# Side-Chain Preferences of a Minibinder against Thiazole Synthase

The target is thiazole synthase.

Target sequence: MSNAADKLVIAGREFSSRLMVGTGKYASNEQMIKALEVSGAEIITVAVRRVNLADRGKGCLLDFIDPKKYTLLPNTAGCYTADDAVRTCRLAREAGMSDLVKLEVLGDEKTLFPDNEELLKAAKILVKEGFTVLPYTSDDPIVCKKLEDIGCAAVMPLGAPIGSGLGIRNPYNILIIKETVKVPVIVDAGVGTASDAAIAMELGIDGVLMNTGIAGARDPIAMAEAMNMAVRAGRLAYLAGRIPKKLYATASSPIEGMIG

Starting binder sequence: GYREFFRAILLWNYVVDEENGVYAFMVVDYDSKDAPNPRFIVDFDDDDDRRLGSFTFLASEADDKEDAKELLRRRYEEIR

In silico complex, binder last:
């Protein structure tokens, strides 16, 4: 929903879009920027390990991202221990990137699923050090509640393996997470097409994050627009309230009584 | 010299293998960052964030940015 009354609020900051997008895997920075524009996204992730800050002003990725238009959300993709993730965040903040961080601590090279134990350890340290932490985590309500209790500003449970395009594998876990935590719930990973994004939003979550589902599409610009529309449609449908599901028909017009 | 380049760099990445999508992620060892000869940690990762190898080096082992690139390429060849 893009009207002024229905904002996504994260750590006191308001956003009109509930779609967050990554910046990796595009054919060019020009293609990336066009996709960002048509996506309507206001929050953009960048992998700290993939950005060369020494090339600032010389045509690097960050030179293409207007800070007045977009809120940067650096992430710790590629970190496999709490210590690696914490070190990366401290250095990124010292280098002037952002007070926000999408915290990833990976447990497995093949699935890129989070190591929840290391994630909780890193989150505790970073929150204590004044970071606004948005953790990439499993679709496990218990871990999500622990992350909230630590002081994370949101939770970002996975929908499916990163880059898989499998859609939301367990919508019931996502629903339980939404009922369990009070911070924003942002489904991260698994969205492969517009219907995946709309279905996720119809669950009543606060937003979705994606990268490969747009950047890896045959036409990323068209997909970015489709994702923008799908996130908005799913949010509107959620607020409107779908009819109850039933197996058998209900007539659209009542059958009038016969004359006696 | 090495002090000019490495003093300006807290973290840096460099593509060491374009064909296979491998990059080196170089970060200062935080406990050493204010030392006269800081230590750097290098991870070699592919495009899917799979860790291929790691090593450390002291800033004094490279005289400038181009020498650092050559150091990274040589160490990558040792592990591939």
């Amino acid at each position: 929903m893009s009207n002024a009354a229905d904002k996504l609020v994260i750590a006191g900051r308001e956003f009109s879009s509930r779609l967050m997008v990554g910046t990796g895997k595009y054919a060019s920075n020009e293609q990336m920027i066009k996709a960002l524009e048509v996506s309507g996204a206001e929050i953009i992730t960048v992998a700290v390990r993939r950005v060369n800050l020494a090339d600032r002003g010389k045509g690097c990725l960050l030179d293409f991202i207007d800070p007045k238009k977009y809120t940067l959300l650096p992430n710790t993709a590629g970190c496999y221990t709490a210590d690696d993730a914490v070190r990366t965040c401290r250095l990124a903040r010292e280098a002037g990137m952002s007070d926000l961080v999408k915290l990833e601590v990976l447990g497995d090279e093949k699935t890129l699923f989070p190591d929840n134990e290391e994630l909780l350890k890193a989150a505790k340290i970073l929150v204590k050090e004044g970071f606004t932490v948005l953790p990439y985590t499993s679709d496990d309500p218990i871990v999500c509640k622990k992350l909230e209790d630590i002081g994370c500003a949101a939770v970002m449970p996975l929908g499916a393996p990163i880059g898989s395009g499998l859609g939301i594998r367990n919508p019931y876990n996502i629903l339980i997470i939404k009922e369990t935590v009070k911070v924003p719930v942002i489904v991260d990973a698994g969205v492969g097409t517009a219907s995946d994004a709309a279905i996720a939003m119809e669950l009543g979550i606060d937003g979705v994050l994606m990268n490969t589902g747009i950047a890896g599409a045959r036409d990323p610009i068209a997909m970015a627009e489709a994702m923008n529309m799908a996130v908005r449609a799913g949010r509107l449908a959620y607020l409107a309230g779908r009819i109850p599901k039933k197996l058998y028909a209900t007539a659209s017009s009542p059958i009038e009584g016969m004359i006696g | 010299g090495y002090r000019e380049f490495f003093r300006a760099i807290l973290l840096w990445n460099y593509v060491v293998d374009e064909e296979n999508g491998v990059y080196a992620f170089m970060v200062v060892d935080y406990d050493s960052k204010d030392a006269p000869n800081p230590r750097f940690i290098v991870d070699f990762d592919d495009d899917d964030d799979r860790r291929l190898g790691s090593f450390t080096f002291l800033a004094s082992e490279a005289d400038d940015k181009e020498d650092a690139k050559e150091l990274l390429r040589r160490r990558y060849e040792e592990i591939r």

Nothing here was tested at the bench: all structures and all effects on binding are a model's predictions.

## The binder's first two strands and neighbouring loops

The first variant changes binder tryptophan 12 to leucine and asparagine 13 to leucine, and it comes out behind the starting design in the prediction. Both residues lie in the first strand. Neither design settles reliably on the target, so contacts cannot explain the difference, and the starting design remains the baseline.

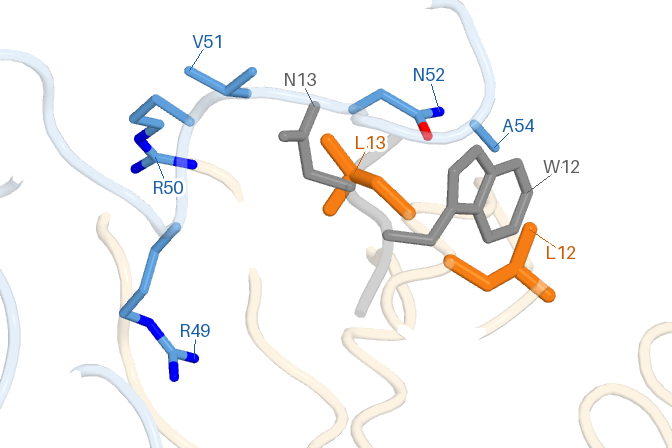
Leucines at binder positions 12 and 13 near target Arg49, Arg50 and Asn52, with old side chains gray, new ones orange and target residues blue. Dashes in these pictures mark polar contacts in a single prediction; the discussion ignores those that don't recur across predictions.

With isoleucine 9 to leucine in a loop and tyrosine 23 to arginine in the second strand, predicted binding is essentially unchanged. Binder Leu9 grazes target Ala54, while binder Arg23 lies against target Arg50. Repulsion between the two arginines may offset the benefit of their packing. Neither substitution is kept.

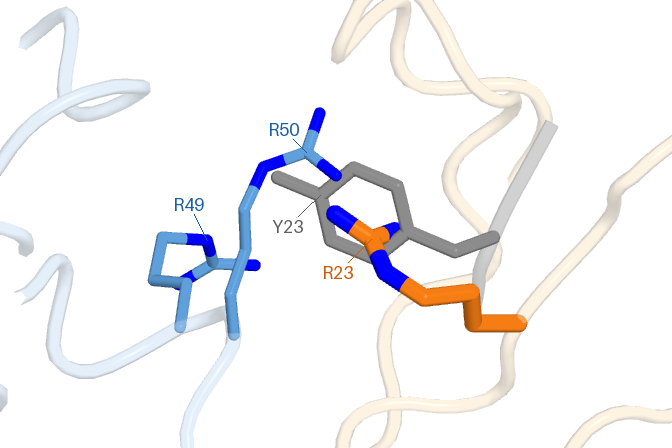
Binder tyrosine 23 to arginine, beside target Arg49 and Arg50.

Changing phenylalanine 25 to lysine and arginine 51 to alanine is expected to reduce affinity. The pair removes an aromatic ring from the binder's second strand and a long, charged side chain from a loop. Placement is uncertain both before and after, leaving no contact to account for the decline, and the baseline stands.

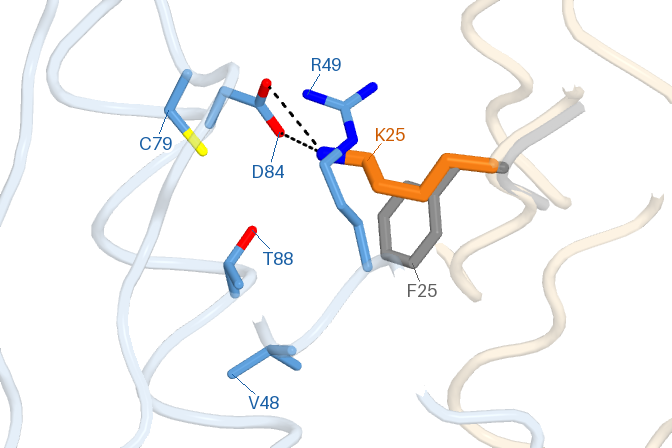
Binder phenylalanine 25 to lysine, with target Val48, Arg49, Asp84 and Thr88.

Leucine 10 to arginine, combined with valine 27 to threonine, is predicted to boost binding. The binder now takes up a defined position. In its second strand, Thr27 hydrogen-bonds to target Arg87 and packs against Arg87 and Leu91, while its loop residue Arg10 only brushes target Leu53 and Ala54. Threonine adds a hydroxyl to a valine-like shape, plausibly suiting this partly polar patch, although the two effects cannot be separated. This variant becomes the baseline.

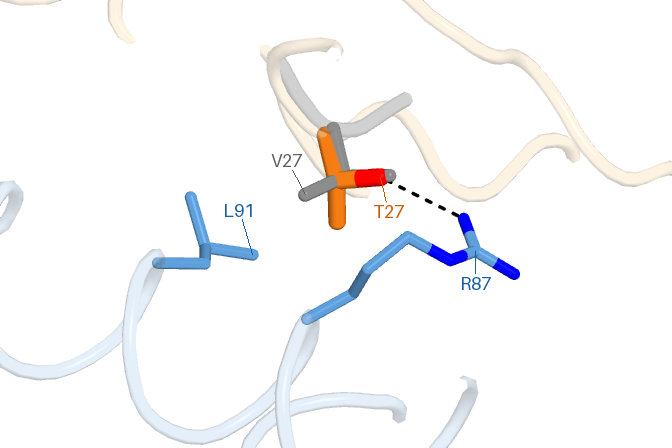
Binder valine 27 to threonine at target Arg87 and Leu91, with the old binder superimposed on the new pose.

## The binder's second and third strands and adjoining loops

A variant carrying tyrosine 30 to arginine and aspartate 49 to glycine falls far behind in the prediction. In the baseline, binder Tyr30 rests on target Arg90, and binder Asp49 forms a salt bridge with target Arg50 while touching Gly78. With both loop residues replaced, the binder has no dependable placement. Losing the acid, or bringing a positive charge toward Arg90, could be responsible. The variant is discarded.

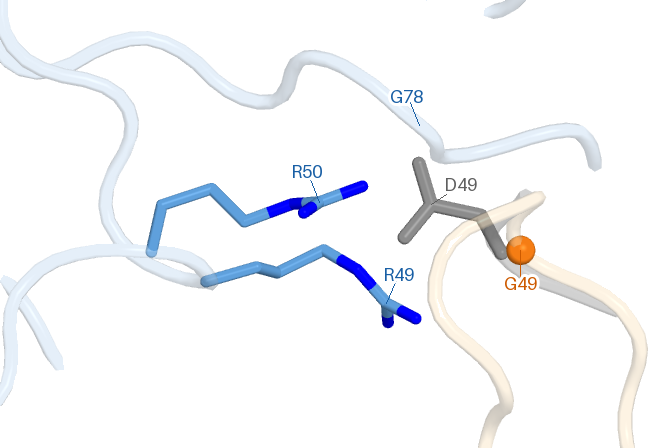
Binder aspartate 49 to glycine near target Arg49, Arg50 and Gly78, with the variant superimposed on the earlier pose.

Predicted binding is improved by valine 28 to leucine alone. Neither side chain at this position in the second strand holds a steady contact with the target, so the interface offers no direct explanation. Leu28 joins the baseline.

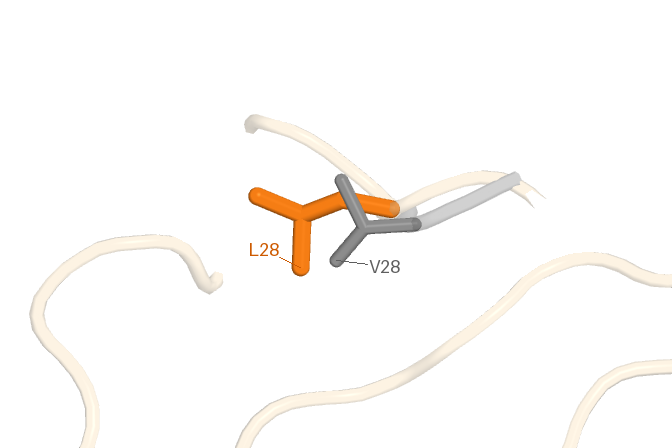
Binder valine 28 to leucine, with no target residue close enough to draw.

Together, glutamate 4 to arginine and aspartate 45 to glutamine are expected to enhance affinity greatly. Position 4, in the binder's first helix, has no persistent target contact either way. In the third strand, Asp45 gives up a salt bridge with target Arg49, but Gln45 packs against that arginine and hydrogen-bonds to both it and the backbone of target Gly78. A longer amide that can donate and accept hydrogen bonds may fit better here.

The pose also shifts. Binder Arg3 leaves target Glu94 and binder Phe6 leaves target Leu91, while binder Arg10 and Leu11 take over those respective partners and binder Ile9 meets target Ala54. Neither substitution can be credited alone, and both enter the baseline.

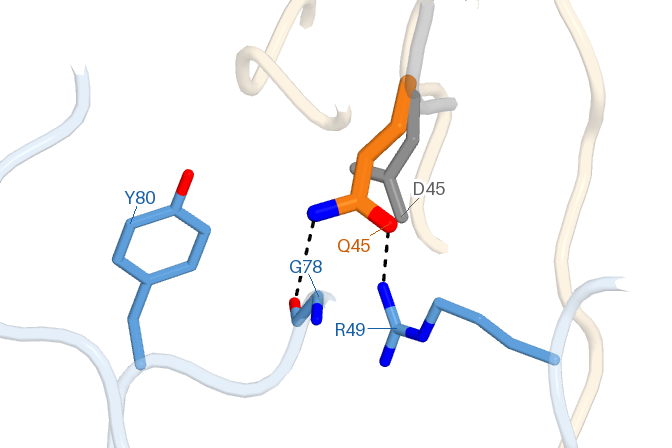
Binder aspartate 45 to glutamine among target Arg49, Gly78 and Tyr80, with the old binder superimposed on the new pose.

## The target helix bearing Arg87, Leu91 and Glu94

Tyrosine 30 to lysine, paired with aspartate 47 to leucine, is predicted to diminish binding sharply. Binder Tyr30 lies across target Arg90, Leu91 and Glu94 and hydrogen-bonds to Glu94, whereas lysine offers only a salt bridge to Glu94. Binder Leu47 retains a backbone hydrogen bond to target Arg50 but cannot pair with its charge. Binder Thr27 also stops packing on target Arg87, and Leu28 loses the contact it makes with target Leu91 in the shifted pose. The new salt bridge apparently cannot cover these losses, and the baseline is retained.

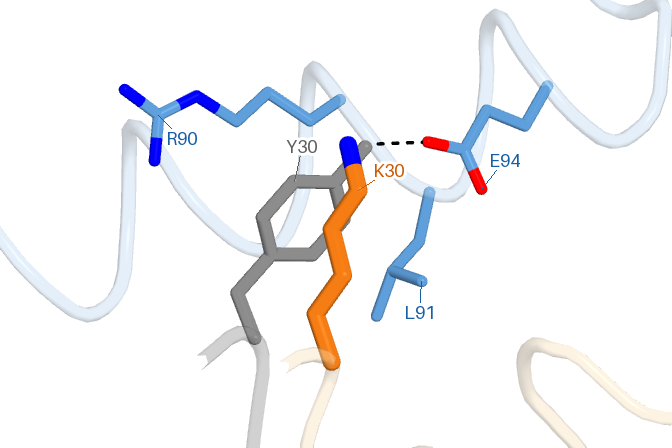
Binder tyrosine 30 to lysine, facing target Arg90, Leu91 and Glu94.

Predicted binding is much reduced when threonine 27 to valine accompanies aspartate 29 to glutamine. Binder Val27 still leans on target Arg87 but loses the hydrogen bond to it and the packing on Leu91. Binder residue 29 only skims Arg87 in either form. Elsewhere, binder Tyr23 and Gln45 stop packing on target Arg49, and Phe25 leaves target Val48. The result is consistent with a useful hydroxyl at position 27, though it does not isolate one. Both changes are dropped.

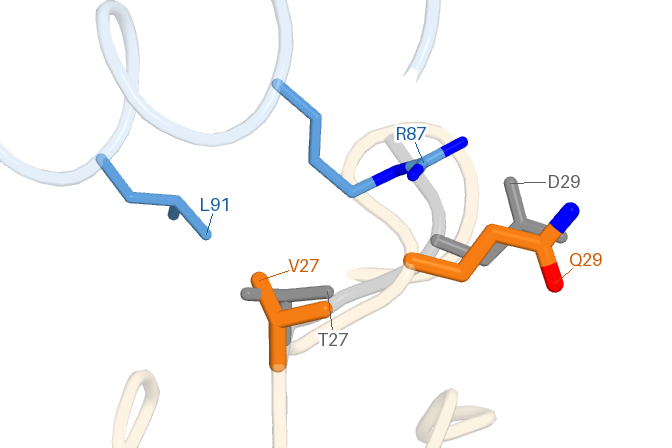
Binder threonine 27 to valine and aspartate 29 to glutamine, near target Arg87 and Leu91.

The combination of arginine 10 to tyrosine and leucine 11 to valine is predicted to be deleterious. Binder Tyr10 packs on target Leu91 and Glu94 in place of the salt bridge to Glu94, which binder Lys33 now supplies. Binder Leu11 reaches target Val48, Leu91 and Ala92, but the shorter valine reaches only Leu91, probably underfilling this hydrophobic patch. The baseline stays.

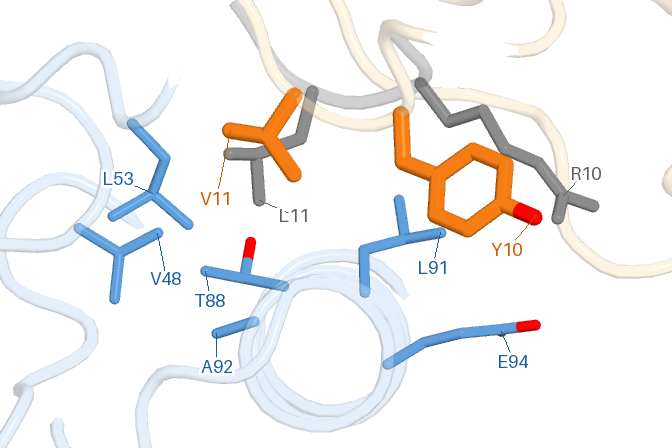
Binder arginine 10 to tyrosine and leucine 11 to valine, with target Val48, Leu91, Ala92 and Glu94.

## Around target Arg49, Arg50, Tyr80 and Glu109

Tyrosine 23 to phenylalanine with arginine 51 to tryptophan comes out behind in the prediction and is not adopted. Binder Phe23 preserves the ring's packing against target Arg49 and Arg50. Binder Arg51 packs on target Tyr80 and Glu109, holding Glu109 through a salt bridge and a backbone hydrogen bond, whereas tryptophan makes only glancing contact with either. Position 51 is therefore the likelier cause.

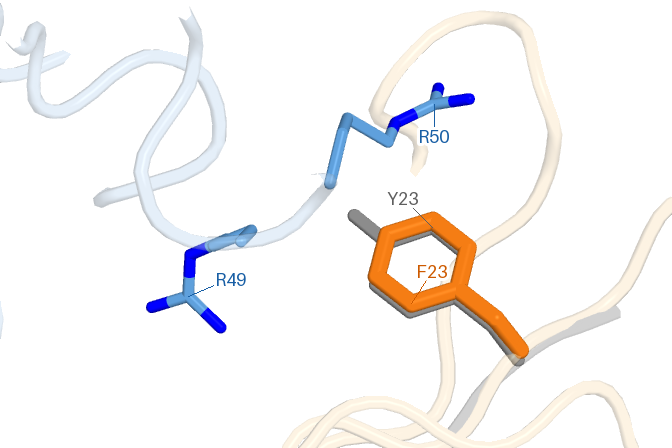
Binder tyrosine 23 to phenylalanine, against target Arg49 and Arg50.

On its own, arginine 51 to isoleucine is expected to reduce affinity severely. Isoleucine still touches target Tyr80 but loses all contact with Glu109, and binder Ile9 comes away from target Ala54. This isolates the value of Arg51 and suggests that hydrophobic packing cannot replace its reach and positive charge. The arginine is kept.

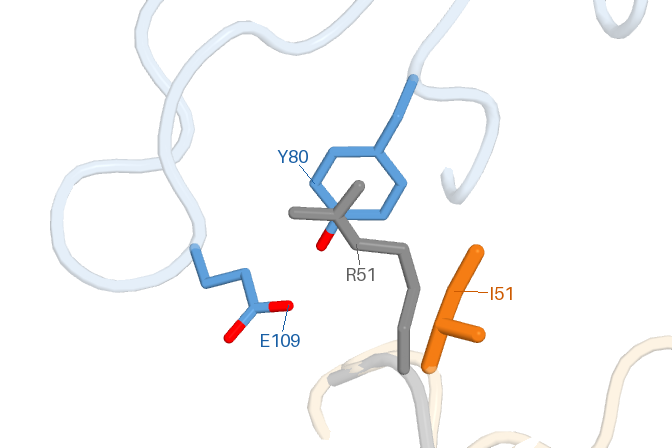
Binder arginine 51 to isoleucine, beside target Tyr80 and Glu109.

Predicted binding is reduced by leucine 11 to lysine together with tyrosine 23 to tryptophan. Binder Lys11 still packs on target Val48 and Leu91 and adds hydrogen bonds to the backbone of Val48 and Val51, but loses Ala92. Binder Trp23 contacts target Arg50 but no longer Arg49. Although binder Asn13 gains contacts, Phe25, Leu28 and Gln45 all lose packing. A charge in the hydrophobic patch or a bulkier ring may disturb the fit, and neither is carried forward.

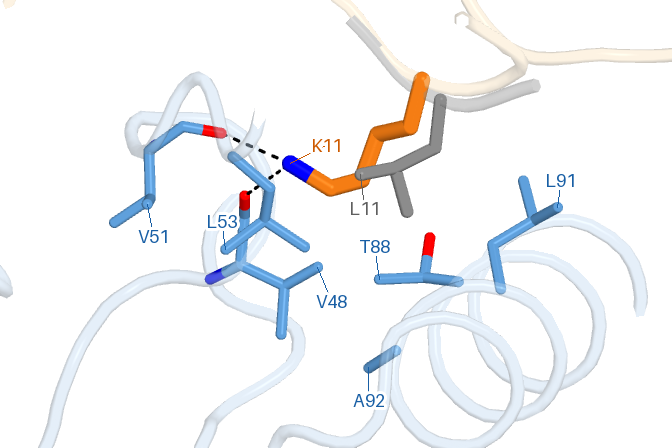
Binder leucine 11 to lysine, among target Val48, Val51, Leu91 and Ala92.

Aspartate 47 to valine and arginine 50 to asparagine, both in the loop after the binder's third strand, are jointly predicted to diminish binding. Like leucine before it, Val47 keeps the backbone hydrogen bond to target Arg50 and forfeits the salt bridge. The binder's own Arg50 packs on target Glu109, which the shorter asparagine scarcely reaches. Both substitutions remove a charge complementary to the nearby target surface, a plausible reason for the decline. The baseline is unaltered.

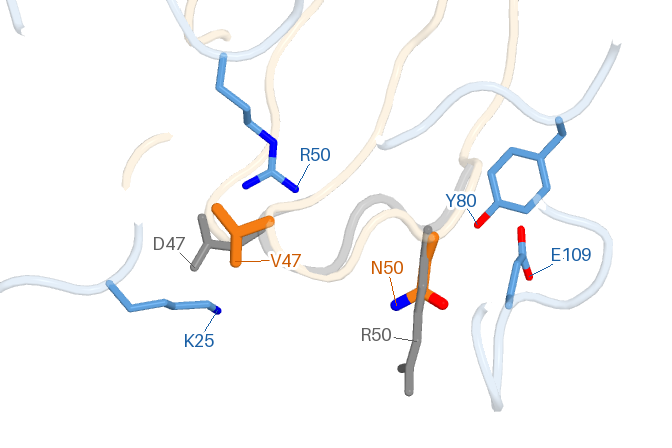
Binder aspartate 47 to valine and arginine 50 to asparagine, with target Lys25, Arg50, Tyr80 and Glu109.

## The hydrophobic patch and the polar sites around it

Changing leucine 11 to serine and threonine 27 to serine is predicted to be strongly deleterious. Binder Ser11 touches target Leu91 but not Val48 or Ala92. Binder Ser27 keeps the hydrogen bond to target Arg87 but, lacking threonine's methyl group, no longer packs on Arg87 or Leu91. Binder Tyr23, Phe25 and Leu28 lose packing too. Nonpolar bulk appears to matter in this region, and the variant is set aside.

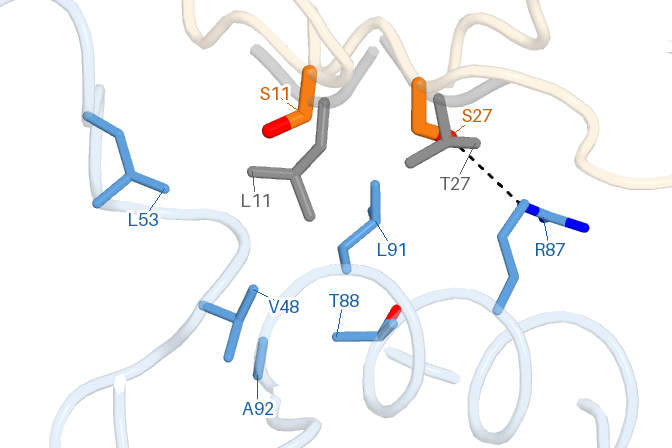
Serines at binder positions 11 and 27, with target Val48, Arg87, Leu91 and Ala92.

Isoleucine 9 to leucine, this time alone, is predicted to be about neutral. The binder's contact with target Ala54 becomes fainter at little apparent cost, suggesting that this loop position tolerates either shape. Ile9 remains.

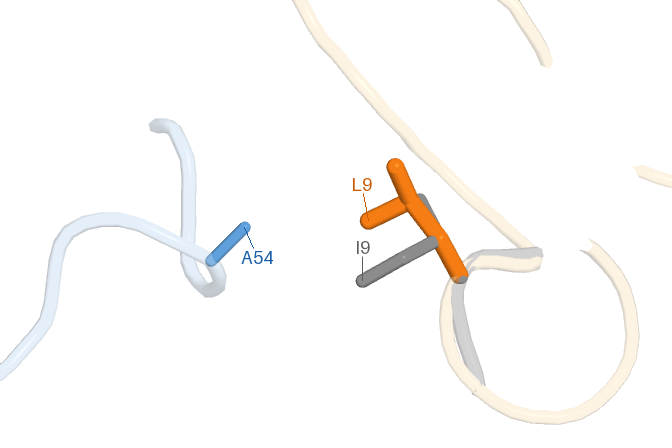
Binder isoleucine 9 to leucine, next to target Ala54.

Aspartate 43 to glycine plus arginine 51 to glycine is expected to reduce affinity substantially. In the third strand, binder Asp43 forms a salt bridge with target Arg49, though it lies near the like-charged target Asp84; glycine makes no lasting contact. Binder Gly51 has a backbone hydrogen bond to target Tyr80 but nothing with Glu109, and binder Asp49 leaves target Gly78. Since replacing Arg51 alone is already costly, the contribution of Asp43 remains uncertain. Neither glycine is kept.

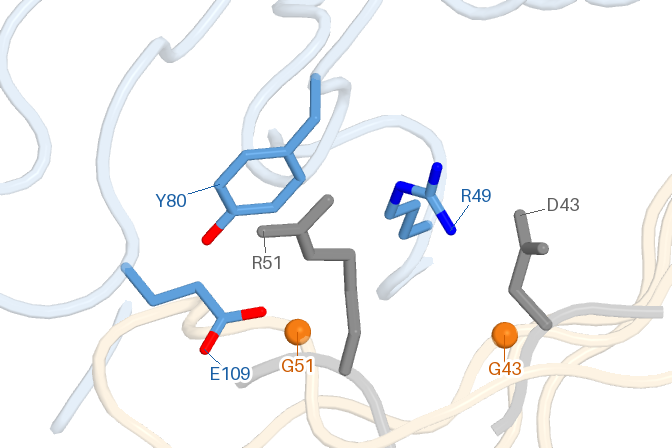
Glycines at binder positions 43 and 51, with target Arg49, Tyr80 and Glu109.

A variant with tyrosine 23 to serine and tyrosine 30 to arginine comes out far behind in the prediction. Binder Ser23 hardly reaches target Arg50 and loses Arg49. Binder Arg30 packs on target Arg90 and Leu91 and forms a salt bridge with Glu94, but brings its positive charge close to Arg90. Binder Phe25 and Thr27 lose packing, and Asp47 loses its backbone hydrogen bond. The missing ring and the repulsion may both contribute, and the baseline holds.

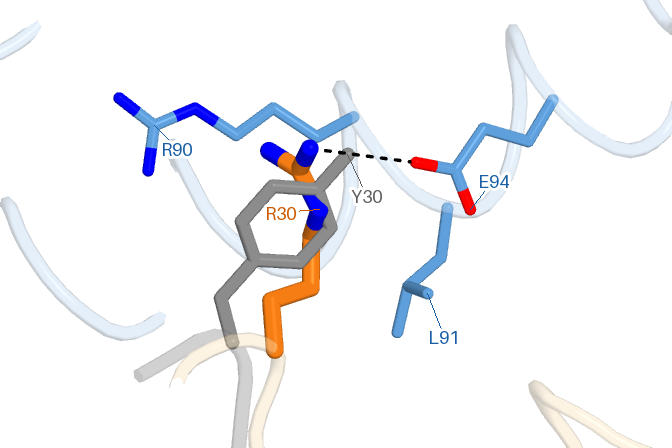
Binder tyrosine 30 to arginine, facing target Arg90, Leu91 and Glu94.

## What the target asks of a binder

The best design overall carries glutamate 4 to arginine, leucine 10 to arginine, valine 27 to threonine, valine 28 to leucine and aspartate 45 to glutamine. Its predicted binding far exceeds that of the starting design, and its interface is modelled with confidence.

Final binder sequence: GYRRFFRAIRLWNYVVDEENGVYAFMTLDYDSKDAPNPRFIVDFQDDDDRRLGSFTFLASEADDKEDAKELLRRRYEEIR

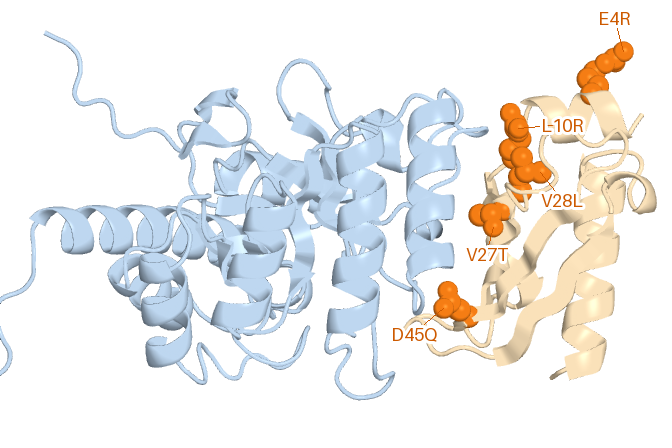
The final complex, with the target pale blue, the binder pale orange and side chains that differ from the start as orange spheres.

The predictions favor hydrophobic cover for target Val48, Thr88, Leu91 and Ala92, supplied between them by binder Leu11, Phe25 and Leu28. Along the target helix, they favor threonine at binder position 27, offering Arg87 both a hydroxyl and packing, with Tyr30 spanning Arg90 to Glu94 and Arg10 pairing with Glu94.

Around target Arg49 and Arg50, the preferred binder has a ring of tyrosine's size at position 23, glutamine at 45 and aspartates at 43, 47 and 49. Target Tyr80 and Glu109 call for the long, positive side chain of binder Arg51, the preference best supported by a single substitution. Most others are inferred from paired changes.

The predictions argue against shrinking or charging binder position 11, putting valine or serine at 27, placing a positive charge at 30, stripping the acids from the loop facing target Arg50, and leaving target Glu109 without its arginine partner.